# Designing a minibinder for a flavin reductase-like protein

A loop threonine, offering hydrogen bonds through both its side chain and its backbone, marks this site on a flavin reductase-like domain-containing protein from an Alphaproteobacteria bacterium.

Target: MTQEAIEPEVHHDRMVADDLRMAMRQLAASVSVVAARSGDDHGGLTMTAVCSVSLDPPTMLICVNRSSSSHDLIAEAKCFSVNILNEDQRLIAEVFAGQTGIADWDGRFAAGDAEWIESEAGVPILKEARANVICRTRETVVSGSHTIFLGDVVEVLTHDHDDGHALLYSQGDYRGVSDLD

Starting binder: MTAEEELLELMEAVAKIIANIDDEETAKEVLKNIFLNILIFDDIPKEDVEKYYKEQLEELEKRFKK

Backbone model:
């Protein structure tokens, strides 16, 4: 039983799809935790859908899945922080991505020896992050599955991480730049 | 609404945002970061996401080559 005529055609289509999937895995982005507070409620989520889209005026974009437990909180708060993670903060990324089984917000904010403090705007910020970008929501675009938030930057904090690099997501996993050496 | 229809609506929203970005590098980064986030964290068929990312990137590159 030969399958060569069928297998080459099916195999070719499968190889193209597999090649595309492998190429997409070469994409890399820095990993952040976006956090917010509204009244006594706080929350956040790990994401890569974070960009500086203008420096004049300073504007950040985040793109949040409406099914996220933090989506409504971020929308209601009208303020959020972007906390750019260092390569040694993978556990914090996993916690806020829901990848550790810790489901309650107090537990998530306490995990990984993280120290969360409150900015003057009342937004949680990760003290040890490489940077904190504090935003006030200017505009939203709702797409049905996601909300895109455009935020005016009101404060930027940076922390010196000698010999440290940003946490990345690449090749299907969290990675430090030092792992590439 | 189906997952494909929801992804299409997101693509339209992203395209509208990117249309207002004049810097090619910034527009590409927005596209990359959003679609990578979907691939990592969202329960959407990955083949559809990867196809739409490629299509959007090609459109963006055509825009800036003119």
């Amino acid at each position: 039983m030969t399958q060569e005529a069928i297998e080459p055609e099916v195999h070719h289509d499968r190889m193209v799809a597999d090649d595309l999937r492998m190429a997409m895995r070469q994409l890399a982005a820095s990993v952040s935790v976006v956090a917010a507070r509204s009244g006594d409620d706080h929350g956040g989520l790990t994401m890569t859908a974070v960009c500086s889209v203008s420096l004049d005026p300073p504007t950040m974009l985040i793109c949040v899945n409406r099914s996220s437990s933090s989506h409504d909180l971020i929308a209601e708060a009208k303020c959020f922080s972007v906390n750019i993670l260092n390569e040694d903060q993978r556990l914090i990324a996993e916690v806020f991505a829901g990848q550790t089984g810790i489901a309650d917000w107090d537990g998530r904010f306490a995990a990984g020896d993280a120290e969360w403090i409150e900015s003057e705007a009342g937004v949680p910020i990760l003290k040890e992050a490489r940077a904190n970008v504090i935003c006030r929501t200017r505009e939203t675009v709702v797409s049905g599955s996601h909300t895109i938030f455009l935020g005016d930057v009101v404060e930027v904090l940076t922390h010196d991480h000698d010999d440290g690099h940003a946490l990345l997501y690449s090749q299907g996993d969290y990675r430090g730049v030092s792992d590439l050496d | 609404m189906t997952a494909e229809e929801e992804l299409l609506e997101l693509m339209e929203a992203v395209a509208k945002i990117i249309a207002n970005i004049d810097d090619e590098e910034t527009a590409k980064e927005v596209l990359k970061n959003i679609f990578l986030n979907i691939l990592i964290f969202d329960d959407i068929p990955k083949e559809d996401v990867e196809k739409y990312y490629k299509e959007q990137l090609e459109e963006l590159e055509k825009r800036f080559k003119k």

The threonine is target T48. The 66-residue binder lays helix 2 across it, with helix 1 beside target residues 143–148 and helix 3 against target L20–L27. Nothing here is measured: structures and outcomes alike are computed predictions.

Each mutant is built on the working design, the best so far, and compared with it. Substitutions are always in the binder, and the residues they contact are the target's.

## 1. F41W, K46E and E50I

Binder F41 rests on target T46, M47 and A97, K46 has no lasting partner, and E50 lies against L20 and M24. Predicted binding is greatly reduced.

W41 reaches target Y169 and Y174 and hydrogen-bonds to T48, E46 pairs with R25, and I50 moves to R21. However, binder K32 and N33 lose their hydrogen bonds, suggesting that the larger ring may unseat helix 2.

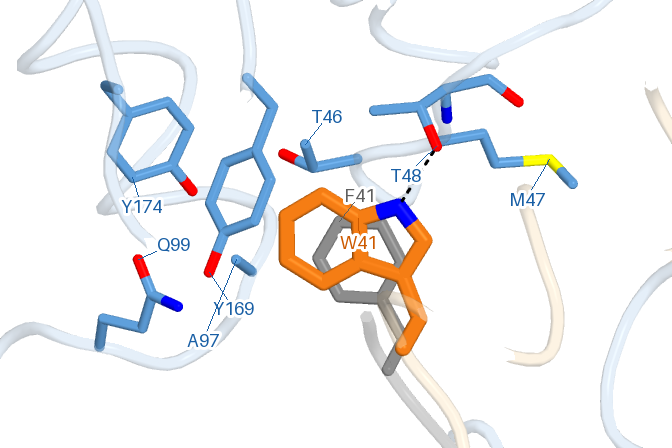
F41W near target T46, T48 and Y169, with the old side chain gray, the new one orange and target residues blue. The close-ups each come from a single predicted structure, whose polar contacts are dashed; the text counts only contacts that most of the models share.

## 2. N33A and L60I

Binder N33 touches target C51 and hydrogen-bonds to the V50 backbone, while its own backbone bonds to T48. L60 makes no regular contact. The mutant comes out far behind in the prediction, with no reliable placement. Alanine's lack of a side-chain hydrogen bond is the likelier cause.

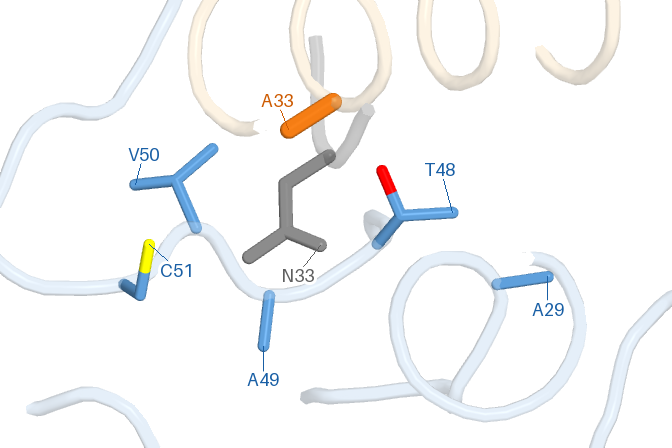
N33A beside target T48, V50 and C51.

## 3. I21T, L36K and N37D

Binder I21 touches target V53, L36 covers L27–A29, and N37 hydrogen-bonds to the backbone of T48 and A49. By the model, this mutant is much less likely to bind, and its position is uncertain. Aspartate loses the amide's donor group, and lysine brings charge to a nonpolar patch; either could be costly.

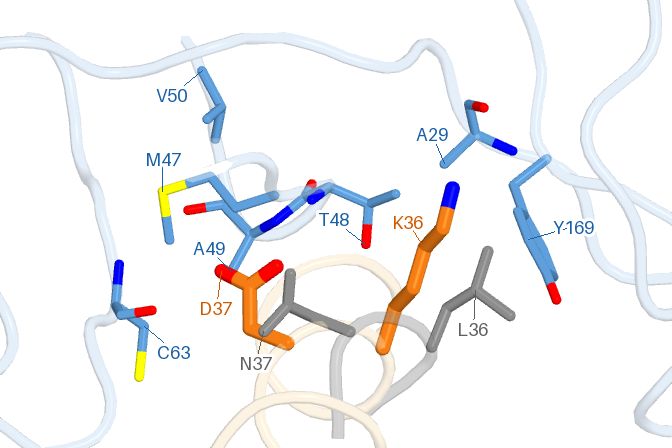
N37D and L36K, overlaid on the working design's pose, near target A29, T48 and A49.

## 4. L36M, N37W and E50F

These replace the binder's leucine on target L27–A29, its asparagine on M47–A49 and its glutamate on L20 and M24. Together they are predicted to destabilize the complex severely. No dependable pose emerges, perhaps because tryptophan cannot fit where a small amide meets the target backbone.

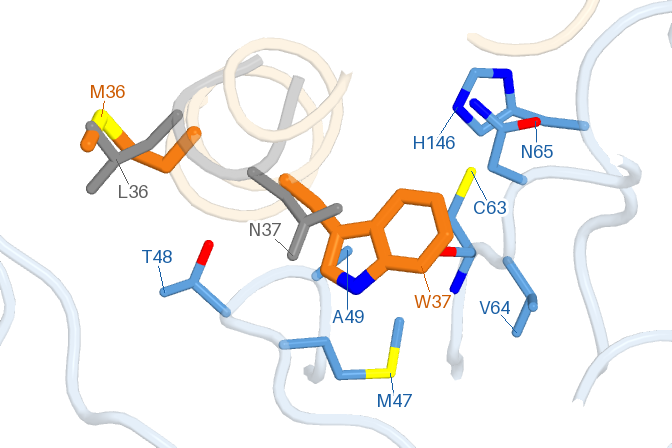
N37W and L36M, overlaid on the working design's pose, near target M47, T48 and A49.

## 5. N33I, I34L and D42L

Binder N33 bonds to the target loop, I34 sits on L61 and C63, and D42 hydrogen-bonds to N65 and H146. Predicted binding is sharply reduced, and the model cannot settle on a pose. Hydrocarbon side chains at 33 and 42 cannot satisfy polar partners, which plausibly explains the loss.

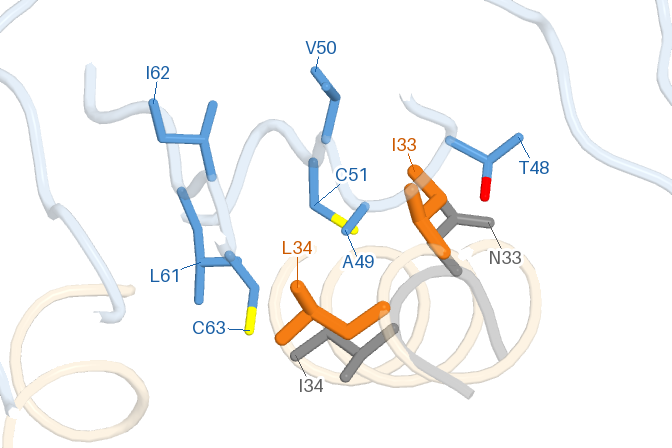
N33I and I34L, overlaid on the working design's pose, near target V50, C51 and L61.

## 6. V30A and E50K

Binder V30 contacts target C51, and E50 contacts L20 and M24. This pair falls far behind in the prediction and yields no trustworthy pose. Alanine probably leaves a gap, while lysine may be repelled by target R21.

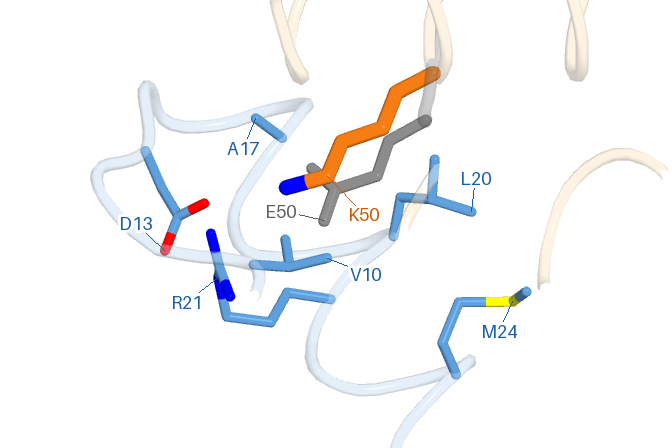
E50K near target L20, R21 and M24.

## 7. A13H, I21Y and I40L

Binder A13 grazes target V141, S143 and I148, I21 meets V53, and I40 meets Y169. The model rates binding as far less likely and gives no convincing placement. The new rings may crowd the interface, though no contacts are available to test that idea.

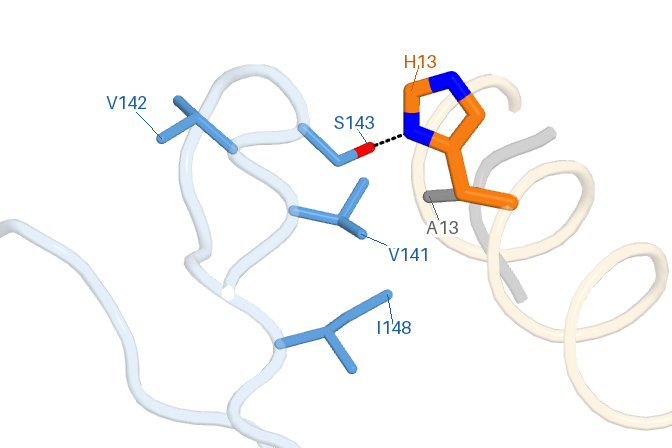
A13H facing target V141, S143 and I148.

## 8. L10F, A13I and L39M

Binder L10 leans on target H146, A13 only brushes the V141 region, and L39 has no consistent partner. Predicted binding is reduced.

F10 spreads onto target C63, S143 and I148, I13 meets V141 and S143, and M39 stays unengaged. Meanwhile binder E6 leaves S145 and I34 leaves L61, so the added bulk may displace existing packing.

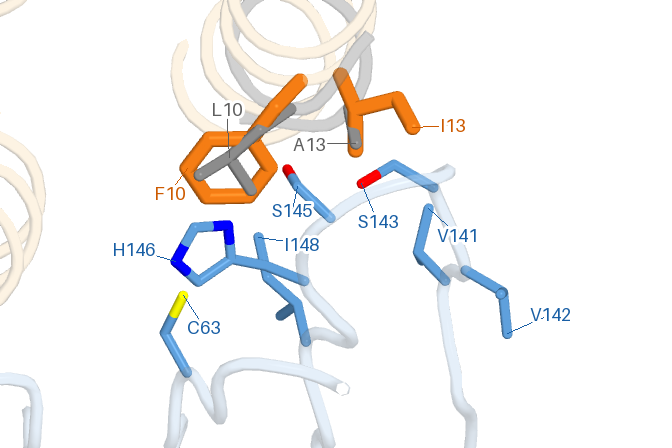
L10F and A13I near target C63, V141, S143 and H146.

## 9. E9R, I17V and D42T

Binder E9 lies on target S143, I17 on I148, and D42 bonds to N65 and H146. The combination is predicted to destabilize the complex strongly, leaving its geometry unresolved. Losing the carboxylate at 42 is one candidate cause, and the charge reversal at 9 is another.

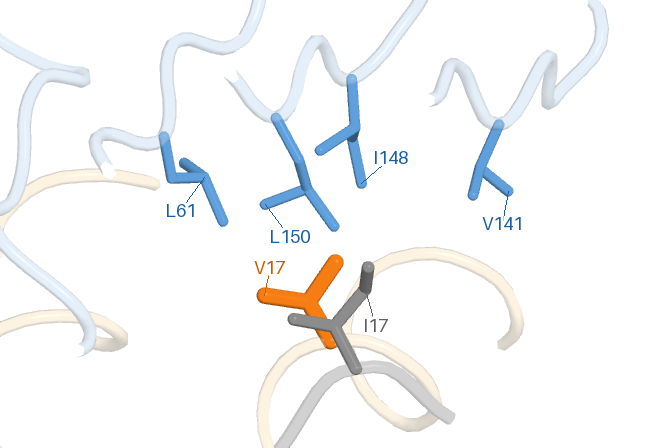
I17V, overlaid on the working design's pose, near target V141, I148 and L150.

## 10. E6Q and E50I

Binder E6 touches target S145, and E50 touches L20 and M24. The prediction puts this mutant far behind.

Q6 keeps its partner, but the binder shifts. I50 loses steady contact, binder Y53 leaves M24, and K32 leaves L27. Glutamate may help position helix 3 near the target's arginines.

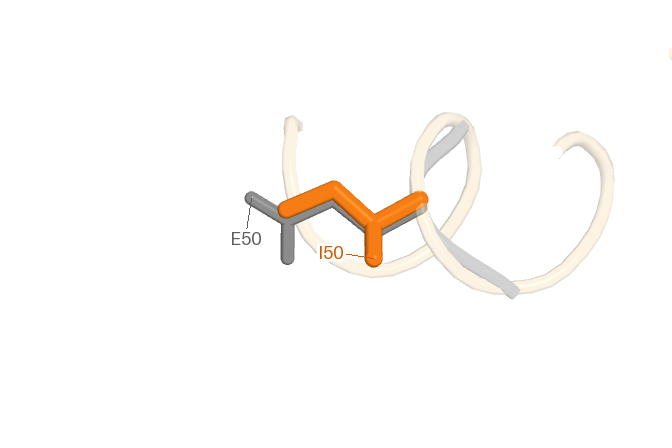
E50I, with the old binder overlaid on the new pose and no target residue close enough to draw.

## 11. E6R, A13D and E50I

Binder E6 adjoins target S145, A13 skims the V141 region, and E50 rests on L20 and M24. Predicted binding drops steeply.

R6 still touches S145, D13 hydrogen-bonds to S143, and I50 covers L20, A23 and M24, though binder Y53 loses M24. The contacts do little to explain so large a drop; placing an acid near hydrophobic V141 and I148 might contribute.

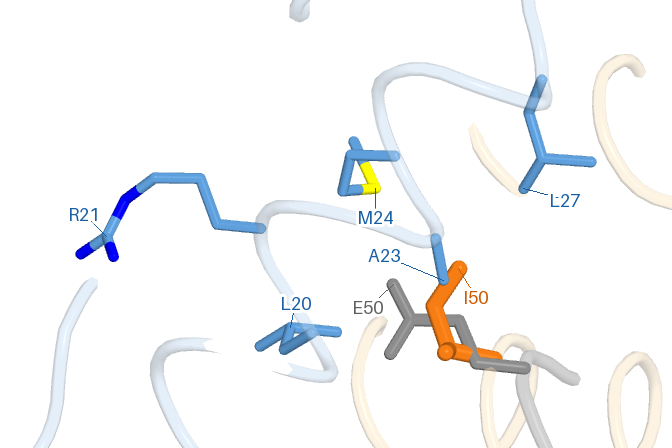
E50I beside target L20, A23 and M24.

## 12. N33A and F41W

Binder N33 bonds to target T48 and V50, while F41 lies over T46, M47 and A97. By the model, binding becomes much less likely.

A33 touches A49 and C51 without hydrogen bonding. W41 bonds to T48 and reaches Y169, but leaves M47 and A97, and binder K32 and L36 release A28. The new packing apparently cannot replace the original arrangement.

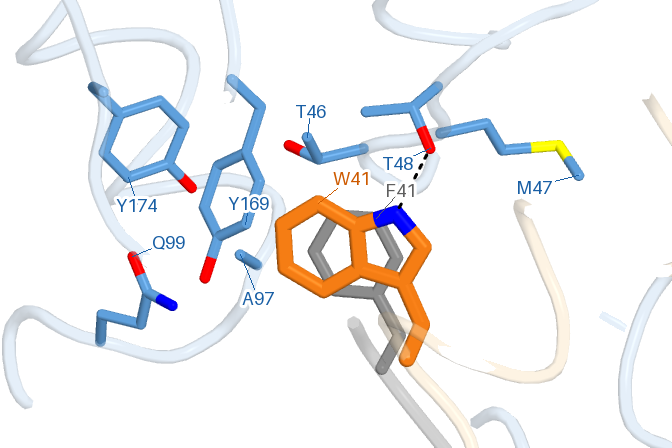
F41W among target T46, T48, A97 and Y169.

## 13. I34V and F41W

Binder I34 contacts target L61 and C63, and F41 contacts T46, M47 and A97. Predicted binding is heavily reduced, with no credible pose. Valine may underfill its site, but tryptophan at 41 has now appeared in several poor mutants with different partners, making it suspect.

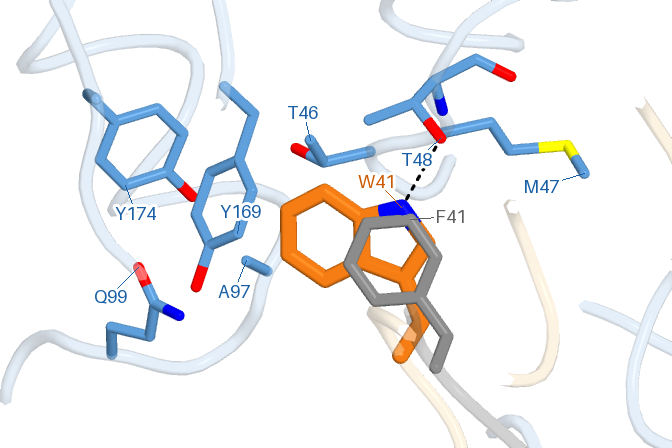
F41W near target T46, M47 and A97.

## 14. I17V and V30I

Binder I17 touches target I148, and V30 touches C51. The mutant comes out ahead in the prediction and becomes the working design.

V17 contacts V141 as well as I148, and I30 extends to V53 and L61. Moving a methyl group between positions seems to fit this hydrophobic surface better. Neither substitution is tested alone, but mutant 9's loss now looks more attributable to E9R or D42T.

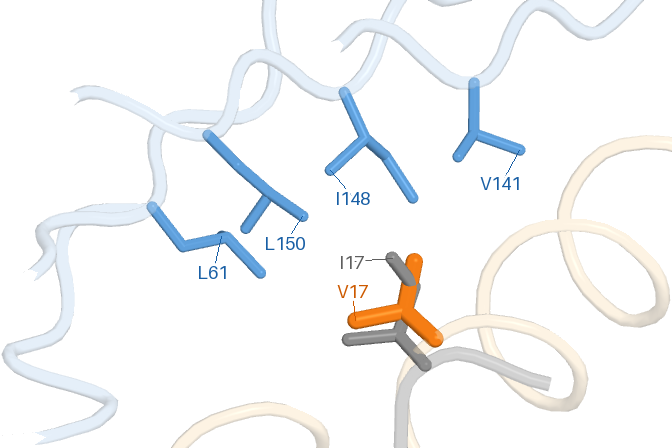
I17V beside target L61, V141 and I148.

## 15. N33T, E50L and Y53F

In the updated working design, N33 bonds to target T48 and V50, E50 just grazes M24, and Y53 covers M24 and L27. These substitutions are predicted to destabilize the complex greatly.

T33 lies against A49–C51 without hydrogen bonds, L50 meets R21, and F53 loses regular contact. Binder K32 and L36 also leave A28. Threonine, although polar, may be too short to replace asparagine.

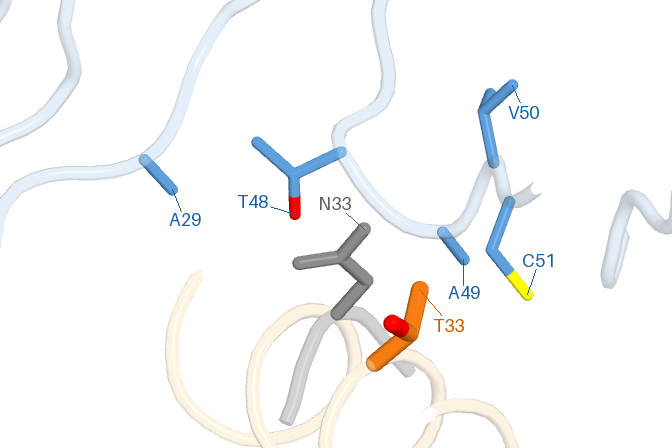
N33T beside target A49, V50 and C51.

## 16. E6R, T26V and N33K

Binder E6 contacts target S145, T26 contacts V53, and N33 bonds to T48 and V50. The result trails far behind in the prediction.

R6 and V26 retain their partners. K33 still bonds to the V50 backbone and touches C51, but the T48 bond disappears, as does binder K32's bond to A28. Asparagine's geometry probably matters as well as its ability to donate a hydrogen bond.

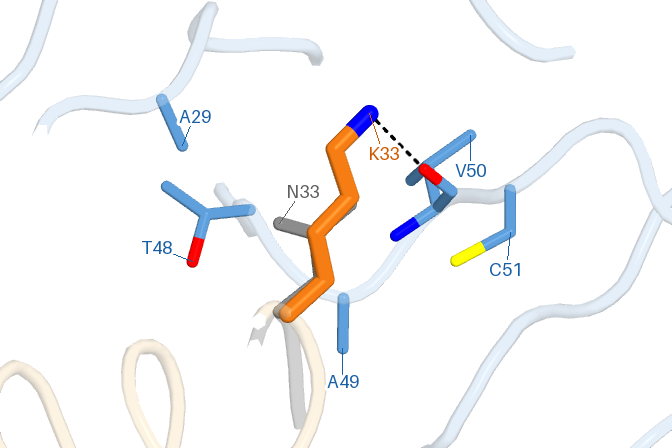
N33K beside target T48, V50 and C51.

## 17. I38R and D42Q

Binder I38 lightly brushes target H146, and D42 hydrogen-bonds to N65 and H146. Predicted binding is greatly reduced, and placement is unreliable. Glutamine can hydrogen-bond, so the missing negative charge may matter, although the incoming arginine could also be responsible.

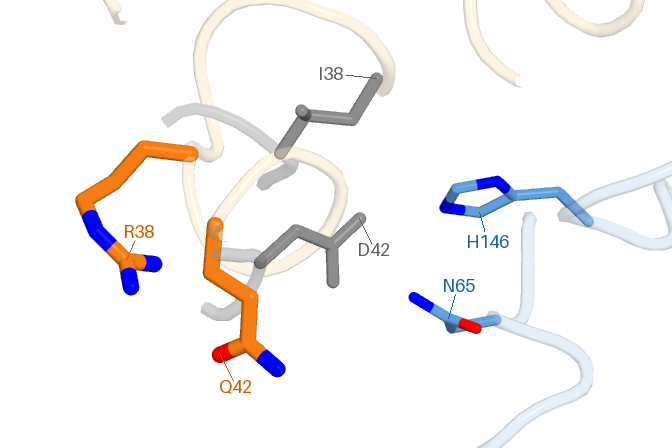
D42Q and I38R, overlaid on the working design's pose, near target N65 and H146.

## 18. A13V, D42E and K46E

Binder A13 scarcely reaches target V141, S143 and I148, D42 bonds to N65 and H146, and K46 lacks a stable partner. Predicted binding is improved, and all three substitutions are kept.

V13 nestles against V141–S143 and I148. E42 preserves the hydrogen bonds while adding packing, and E46 forms a salt bridge with R25. Binder E6 and E9 gain backbone hydrogen bonds to S145 and S143, though L36 loses L27. Modest growth and complementary charge probably help, but their contributions cannot be separated.

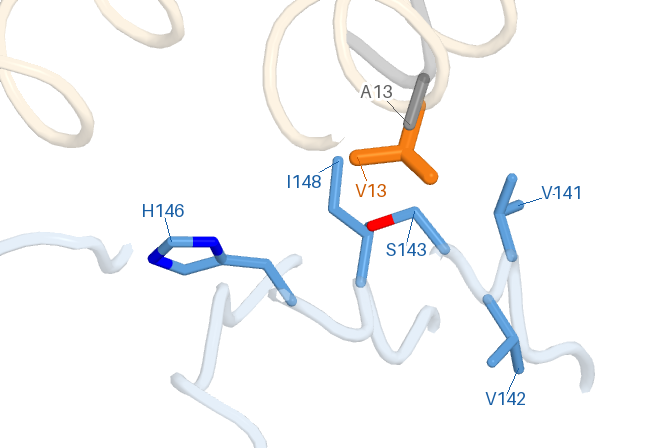
A13V facing target V141, V142, S143 and I148.

## What the predictions favor

Mutant 18 is the best design overall. It carries A13V, I17V, V30I, D42E and K46E, comes out ahead of the start in the prediction, and has a confidently modelled interface.

Final binder: MTAEEELLELMEVVAKVIANIDDEETAKEILKNIFLNILIFEDIPEEDVEKYYKEQLEELEKRFKK

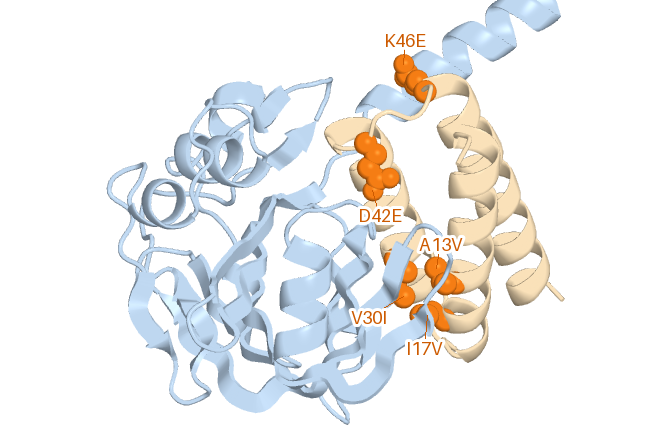
The final complex, with the target pale blue, the binder pale orange and side chains that differ from the start as orange spheres.

Every mutant combines substitutions, so preferences at single positions are inferences. The predictions favor asparagines at binder 33 and 37, hydrogen-bonded to the target's T48–V50 loop, with L36 on A28 and A29 and F41 on T46, M47 and A97. Around this center they favor moderately sized aliphatic side chains: valines at binder 13 and 17 against target V141 and I148, isoleucine at 30 against C51, V53 and L61, and isoleucine at 34 against C63.

At the edges, the model prefers acids: binder 42 toward target N65 and H146, 46 toward R25, and 50 near R21 and M24. It argues against replacing either asparagine, removing the negative charge at 42 or 50, or introducing larger rings at 10, 13 or 41.